The binder covers a mostly helical surface of its target, a bacterial transcriptional activator domain-containing protein from Myxococcia, and reaches onto the neighbouring loops. It is a nanobody, numbered sequentially along the chain. Every structure and binding outcome here is computed rather than measured.

Target sequence: MRTERVFDMWRRGEVTLAELRGITPAEMEAARAAAGKLMQAGALREAEEILAGLALYDPFQSATWRLLEDLYRRRGNLESARLFCDIGRAVA

Starting nanobody: DVQLQASGGGSVQAGGSLRLSCVASQNLSSFNAVGWYRQVPGSQRERVALIVLGHIKYAGSVEGRFTISRDNAKNSIYLQMNNLKPEDSAVYYCRADKGRAYWGQGTQVTVSS

Structure prediction before any mutation:
């Protein structure tokens, strides 16, 4: 597939950044596991940076949104947690 | 309370096209995800197309043939279905998510050889 066609698909929302950059589901899962460990250690800011990047690169992984929901509930931001819950359910 | 009204189903021959519409009773822009699903009797509903955060995902079996879109001014979600195949025959349901999932009543699509 030609690079120009893939960039056009990305601009139209038809492919994710992970697909455009060739990031595999396994690499995404490993990063999510690292974020989960950071959350367990109370390092929420670092976990959020990883999870926000994962959501940006591929918004269709429900596990990413479930972790974001939990993180924002722990911070008391229930409006954002509700949004992440909705997205996580829709992409599941 | 949200209501979704799906329409546009019908019978077509293979290779034909149909456009499904789904009208929401509330401001569609307030929904965090919208999509189309389909179901044949005896099977579970399968996701056909989904829009979340401006990103679109299609089932592999329809990619390149189907196009989902939304028109917030008309509170409507659309599914343009081109090059239809007999395996596309199903009841099609629209879905929108805001605090919970809301479903349309479904519209039948029948594709004959």
């Amino acid at each position: 597939m030609r690079t120009e066609r893939v960039f056009d698909m990305w601009r139209r929302g038809e492919v994710t950044l992970a697909e455009l950059r060739g990031i595999t589901p396994a690499e995404m899962e490993a990063a999510r596991a690292a974020a989960g460990k950071l959350m367990q250690a109370g390092a929420l800011r670092e976990a959020e940076e990883i999870l926000a990047g994962l959501a940006l690169y591929d918004p269709f992984q429900s596990a990413t949104w479930r972790l974001l929901e939990d993180l924002y509930r722990r911070r008391g931001n229930l409006e954002s947690a509700r949004l992440f819950c909705d997205i996580g359910r829709a992409v599941a | 309370d949200v209501q979704l009204q799906a329409s546009g189903g019908g019978s077509v021959q293979a290779g034909g096209s149909l456009r499904l519409s789904c009208v929401a009773s509330q401001n569609l822009s307030s929904f965090n995800a919208v999509g189309w699903y389909r179901q044949v009797p005896g099977s579970q509903r399968e996701r056909v197309a989904l829009i979340v955060l401006g990103h679109i995902k299609y089932a592999g079996s329809v990619e390149g043939r189907f196009t989902i879109s939304r028109d917030n001014a008309k509170n409507s979600i659309y599914l343009q279905m081109n090059n239809l195949k007999p395996e596309d025959s199903a009841v099609y349901y629209c879905r929108a998510d805001k605090g919970r999932a809301y479903w349309g009543q479904g519209t039948q699509v029948t594709v004959s050889s």

At the outset, the binder's CDR2 lies against target P59, F60, W65 and I87. CDR1 meets target L83 and D86, CDR3 meets D86 and R89, and the binder's framework R47 hydrogen-bonds to the target's C-terminal backbone. This design is the current lead until a round improves on it.

In the first round, does H55→F + K98→V weaken predicted binding?

Result: No, it strengthens it, and both replacements are kept. In CDR2, F55 rests on target P59 and F60 as histidine did, and a less polar ring may suit them better. CDR3 position 98 only grazes target D86 either way. Binder I56 loses its backbone hydrogen bond to target G13. Neither replacement can be credited alone.

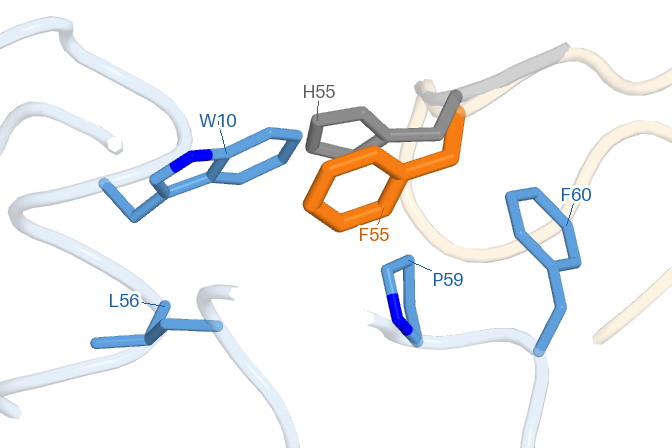
H55→F near target W10, L56, P59 and F60, with the old binder overlaid on the new pose (old side chain gray, new orange, target residues blue). These views use one predicted model apiece and draw its polar contacts as dashes; some don't hold up in repeat predictions, and the text doesn't count them.

Is the effect of D97→S on predicted affinity positive, negative or null?

Result: Negative, so the current lead stays. The CDR3 aspartate forms a salt bridge with target R89, whereas serine hydrogen-bonds to target D86. That neutral bond seems a poor exchange for a charge pair.

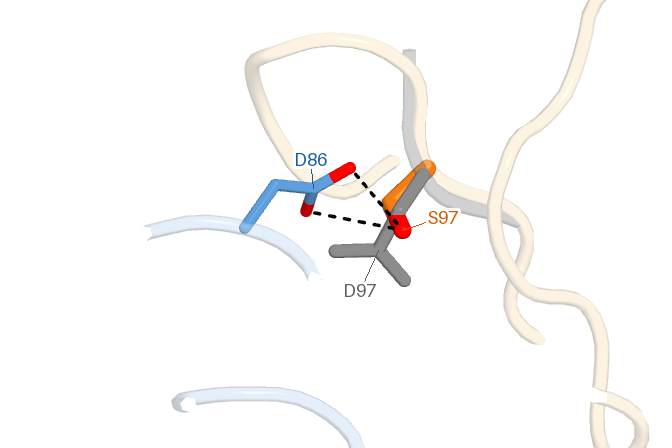
D97→S beside target D86, with the old binder overlaid on the new pose.

With K57→L + G99→Y, is modelled binding increased, decreased or unchanged?

Result: Greatly decreased, and the pair is dropped. CDR2 position 57 still lies against target F60. In CDR3, Y99 keeps the backbone hydrogen bond to target D86 and adds contact with R82. These contacts do not explain the loss.

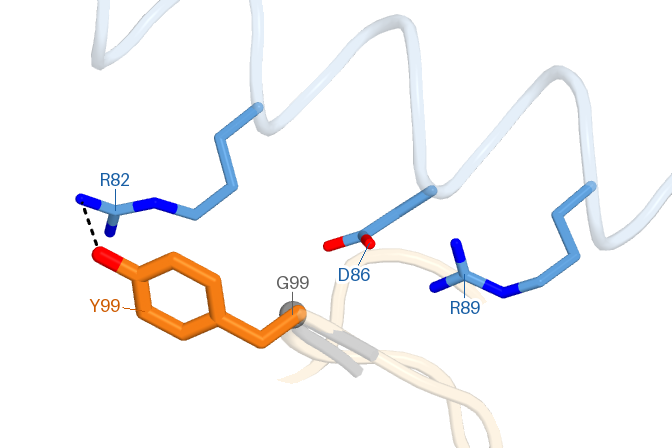
G99→Y with target R82, D86 and R89.

How does S30→P + F31→Y + N32→T affect the predicted bound state?

Result: It is stabilised, and all three CDR1 replacements join the current lead. Y31 settles on target L83, where phenylalanine had no steady contact. T32 gives up asparagine's contacts with target L83 and D86, hydrogen bond included, and position 30 stays off the interface. Binder D97 now presses against target D86 and A90, and the I56 bond to target G13 returns. The loop may sit more favorably, but the credit cannot be divided.

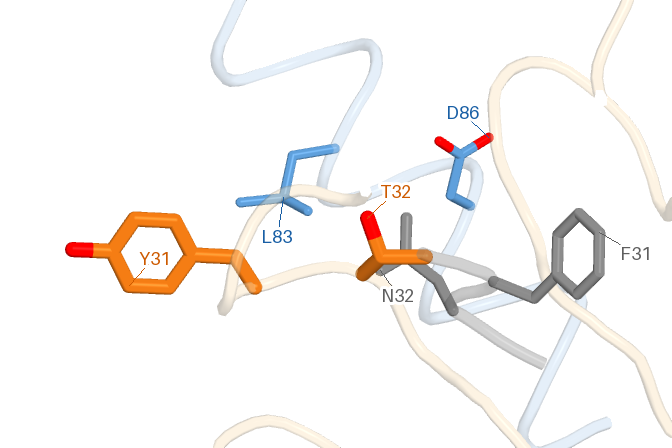
N32→T and F31→Y with target L83 and D86.

Does the L50→D variant show enhanced predicted affinity over the current lead?

Result: No, it is sharply diminished, and leucine stays. This CDR2 side chain nestles against target F60, A90 and V91, while the aspartate variant cannot be placed with confidence. Burying a charge among those nonpolar residues is probably too costly.

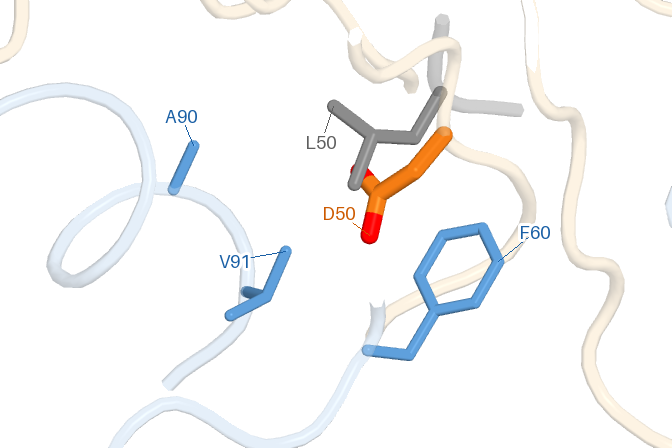
L50→D with target F60, A90 and V91.

Does A33→P weaken modelled binding?

Result: No, it strengthens it, and proline enters the current lead. The CDR1 alanine only brushes target A90, but proline fits against D86, I87 and A90. Its compact ring likely fills space against the helix while stiffening the loop. The gain comes even though binder F55 loses contact with target W10 and I56 loses its bond to G13.

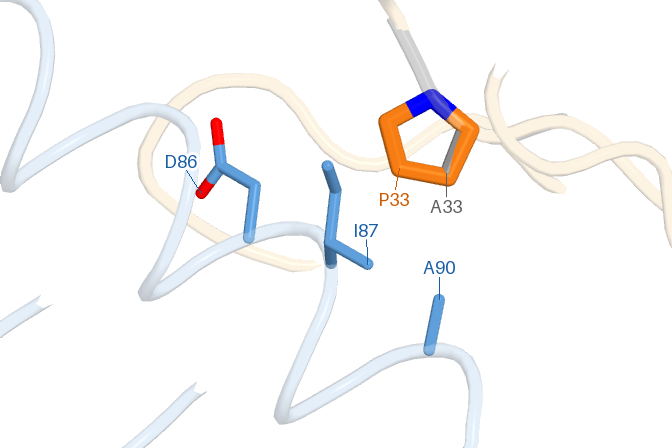
A33→P with target D86, I87 and A90.

Is the predicted effect of L53→G + R95→T + V98→F positive, negative or null?

Result: Strongly negative, so none is kept. No reliable pose emerges. In the current lead, L53 of CDR2 rests on target W65 and I87, while in CDR3, R95 skims target R89 and A90 and V98 skims D86. Removing the leucine side chain is a plausible cause, though this round cannot isolate it.

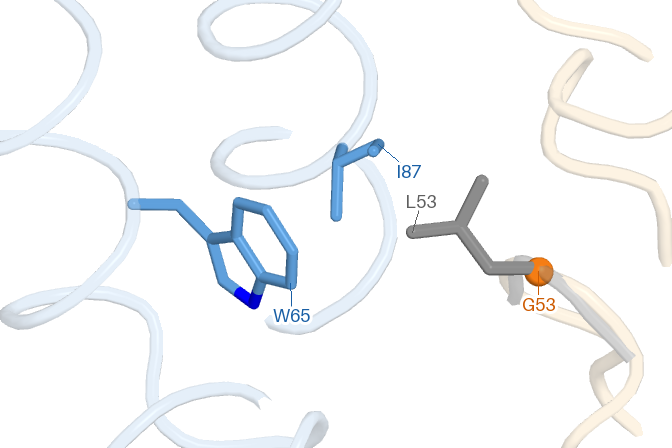
L53→G near target W65 and I87, with the variant overlaid on the earlier pose.

Does F55→L leave predicted binding increased, decreased or unchanged?

Result: Decreased, and phenylalanine remains. Its ring lies against target P59 and F60, whereas leucine makes only glancing contact with them and W10. This CDR2 site appears to want a broad, flat face as well as nonpolar character.

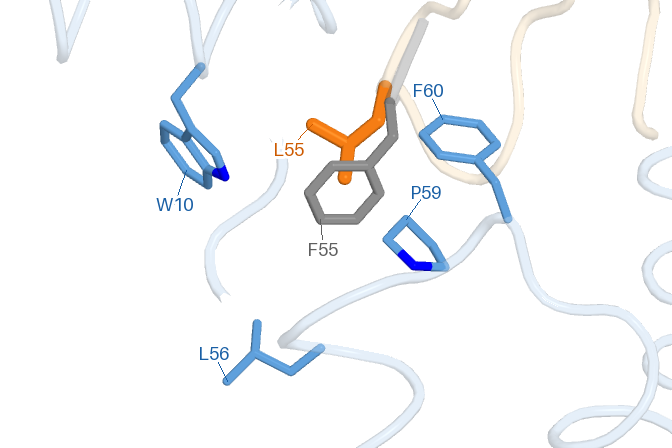
F55→L with target W10, L56, P59 and F60.

What does K57→I do to the modelled bound state?

Result: It is heavily destabilised, so lysine stays. Isoleucine still touches target F60, but its CDR2 neighbours L50 and V52 no longer do. The regained I56 bond to target G13 and a new contact between binder E63 and target E14 do not compensate. Lysine's long, unbranched chain may let the loop close around F60 more comfortably.

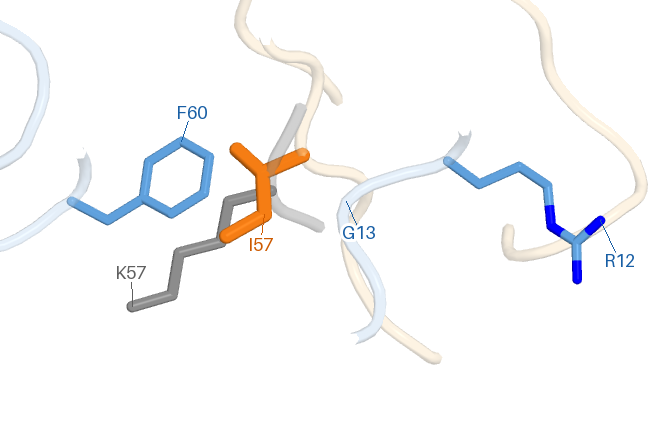
K57→I with target R12, G13 and F60.

Is Y31→I + P33→I predicted to enhance affinity over the current lead?

Result: No, affinity is much diminished, and both are discarded. The CDR1 partners are unchanged: target L83 for position 31, and D86, I87 and A90 for position 33. The contacts offer no explanation, though losing proline's backbone restraint could matter.

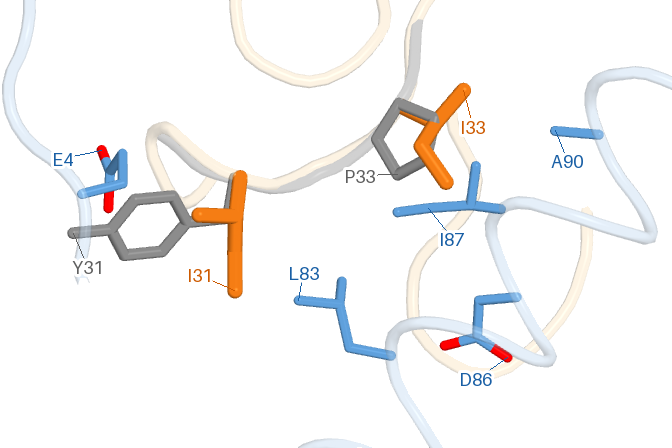
P33→I and Y31→I near target E4, L83, D86, I87 and A90, with the old binder overlaid on the new pose.

Does R95→H weaken predicted binding?

Result: Yes, severely, and arginine is retained. This CDR3 residue has only faint contact with target R89 and A90, and histidine with A90 alone. Binder D97 now leans on target R89 but also sits near the like charge of D86. Arginine may therefore work indirectly, by positioning the aspartate or offsetting nearby negative charge.

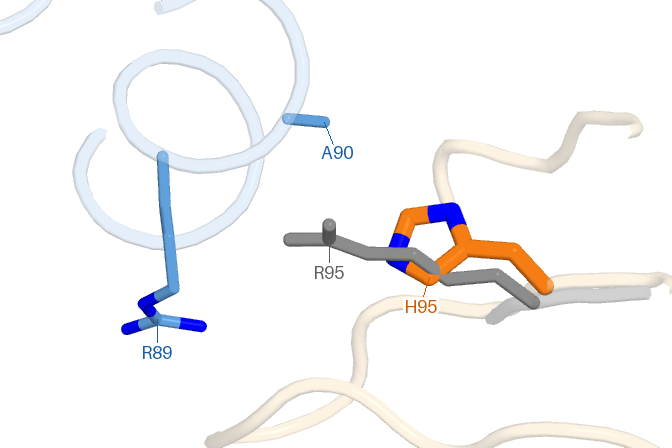
R95→H with target R89 and A90.

Is the effect of G99→A + A101→G on computed affinity positive, negative or null?

Result: Negative by a wide margin, so the current lead stands. In CDR3, position 99 loses its backbone hydrogen bonds to target D86 and R89, position 101 loses its light touch on R89, and D97 loses its salt bridge. Binder P33 and L50 also slip off target D86 and F60, respectively. Glycine at 99 may permit a backbone shape that other residues disfavor, but the two replacements are not separated.

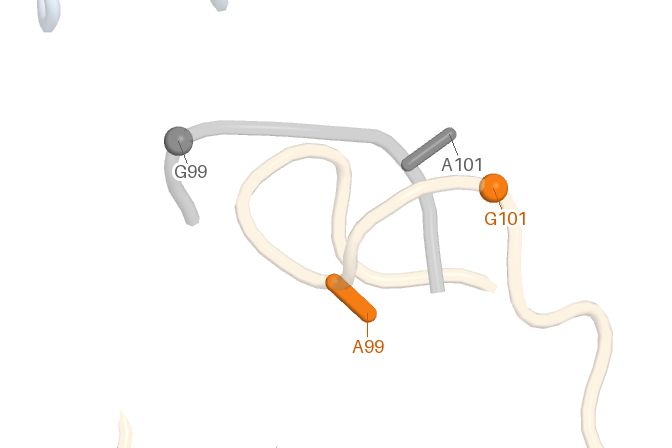
G99→A and A101→G, with the old binder overlaid on the new pose.

With L53→N, is predicted binding increased, decreased or unchanged?

Result: Decreased, and leucine stays. Where it sits against target W65 and I87, asparagine merely grazes W65. Within CDR2, V52 gains target V91 but L50 loses F60. A polar amide seems ill suited to this hydrophobic patch.

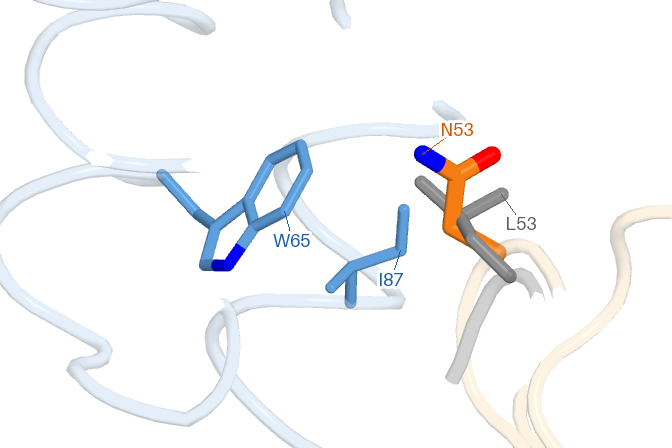
L53→N with target W65 and I87.

How does D97→K + G99→F affect the modelled bound state?

Result: It is greatly destabilised, and neither CDR3 replacement is kept. The variant has no trustworthy pose. Lysine would put a positive charge where aspartate pairs with target R89, and phenylalanine could disturb the backbone that bonds to target D86 and R89. Either might be responsible.

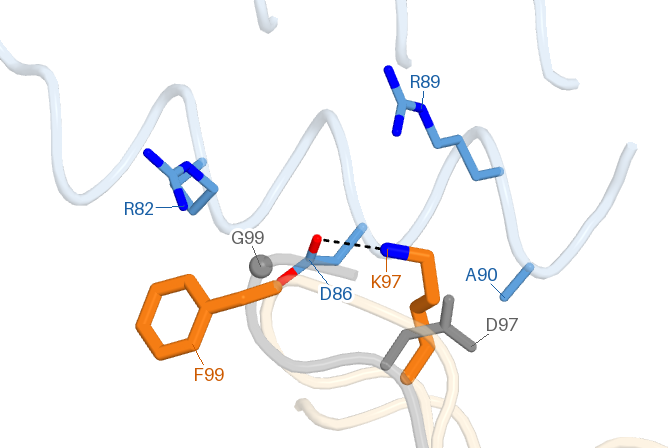
D97→K and G99→F with target R82, D86, R89 and A90.

Does L50→W + L53→N show enhanced predicted affinity over the current lead?

Result: No, it is far lower, and the pair is set aside. In CDR2, W50 keeps target F60 but loses A90 and V91, the latter now met by V52. N53 only skims target W65 and I87. Since L53→N alone costs less, tryptophan probably adds a penalty, perhaps through its bulk.

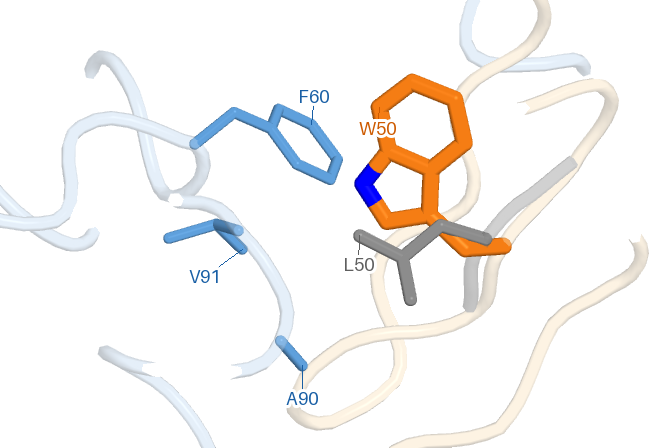
L50→W with target F60, A90 and V91.

Does R95→N + D97→F + R100→F weaken computed binding?

Result: Yes, greatly, so the current lead holds. In CDR3, N95 has no steady target contact, and F97 lies on target R89 and A90 without a salt bridge. Position 100 goes from brushing target D86 and R89 to brushing only R89. The loss agrees with the single replacements at 95 and 97, leaving F100's share unknown.

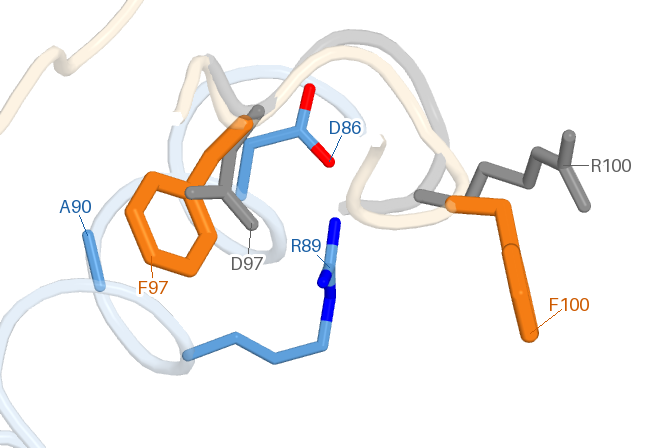
D97→F and R100→F with target D86, R89 and A90.

Is the predicted effect of K57→H + D97→Y + V98→H positive, negative or null?

Result: Strongly negative, and all three are dropped. H57 in CDR2 still meets target F60. In CDR3, Y97 covers target D86, R89 and A90 but forfeits the charge pair, and H98 lightly touches R82 and D86. Replacing K57 or D97 alone also lowers predicted binding, so both are suspects.

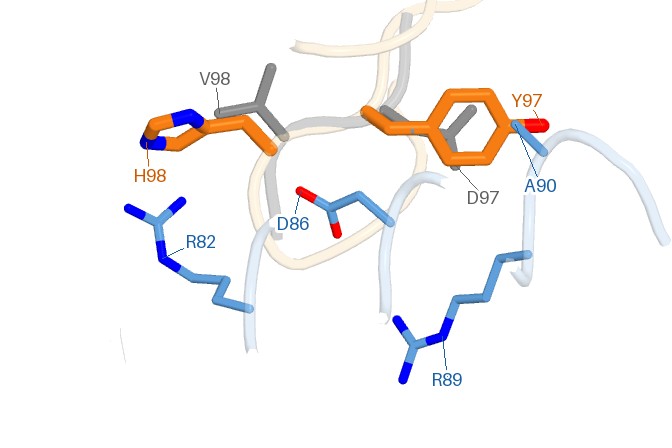
D97→Y and V98→H with target R82, D86, R89 and A90.

Does Y31→N leave modelled binding increased, decreased or unchanged?

Result: Essentially unchanged, and the current lead keeps tyrosine. Both side chains rest on target L83, so this CDR1 position apparently needs no aromatic ring. That tolerance hints that P33→I drives the loss seen with Y31→I + P33→I.

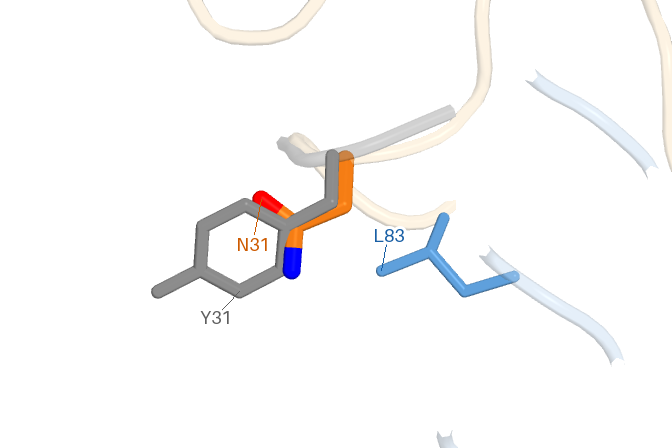
Y31→N with target L83.

The best design overall carries S30→P + F31→Y + N32→T + A33→P + H55→F + K98→V. It is predicted to bind far better than the starting nanobody, with a confidently modelled interface.

Final sequence: DVQLQASGGGSVQAGGSLRLSCVASQNLSPYTPVGWYRQVPGSQRERVALIVLGFIKYAGSVEGRFTISRDNAKNSIYLQMNNLKPEDSAVYYCRADVGRAYWGQGTQVTVSS

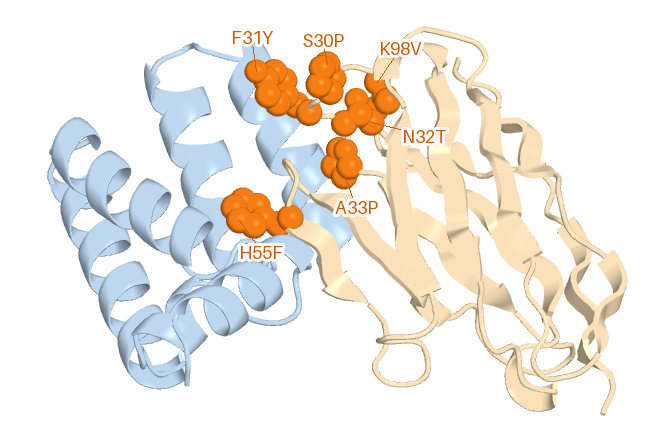
The final complex, with the target pale blue, the binder pale orange and side chains that differ from the start as orange spheres.

For this target, the predictions favor a close-fitting hydrophobic CDR2: L50 against target F60, A90 and V91, L53 against W65 and I87, and F55 against P59 and F60. Binder K57 is preferred beside target F60. Binder V52, on target F60 and I87, and R47, bonded to the backbone of target A90 and A92, complete this side but are untested.

Along the target's last helix, the predictions favor proline at binder position 33 and an acidic D97 opposite target R89, with R95 nearby. They also favor keeping G99, whose backbone bonds to target D86 and R89, although it is only ever replaced alongside other residues. Position 31 accepts tyrosine or asparagine.

They count against charge or extra bulk at binder position 50, a polar or missing side chain at 53, leucine at 55, and giving up K57, R95 or D97. Simply touching the same target residues does not guarantee that predicted binding survives.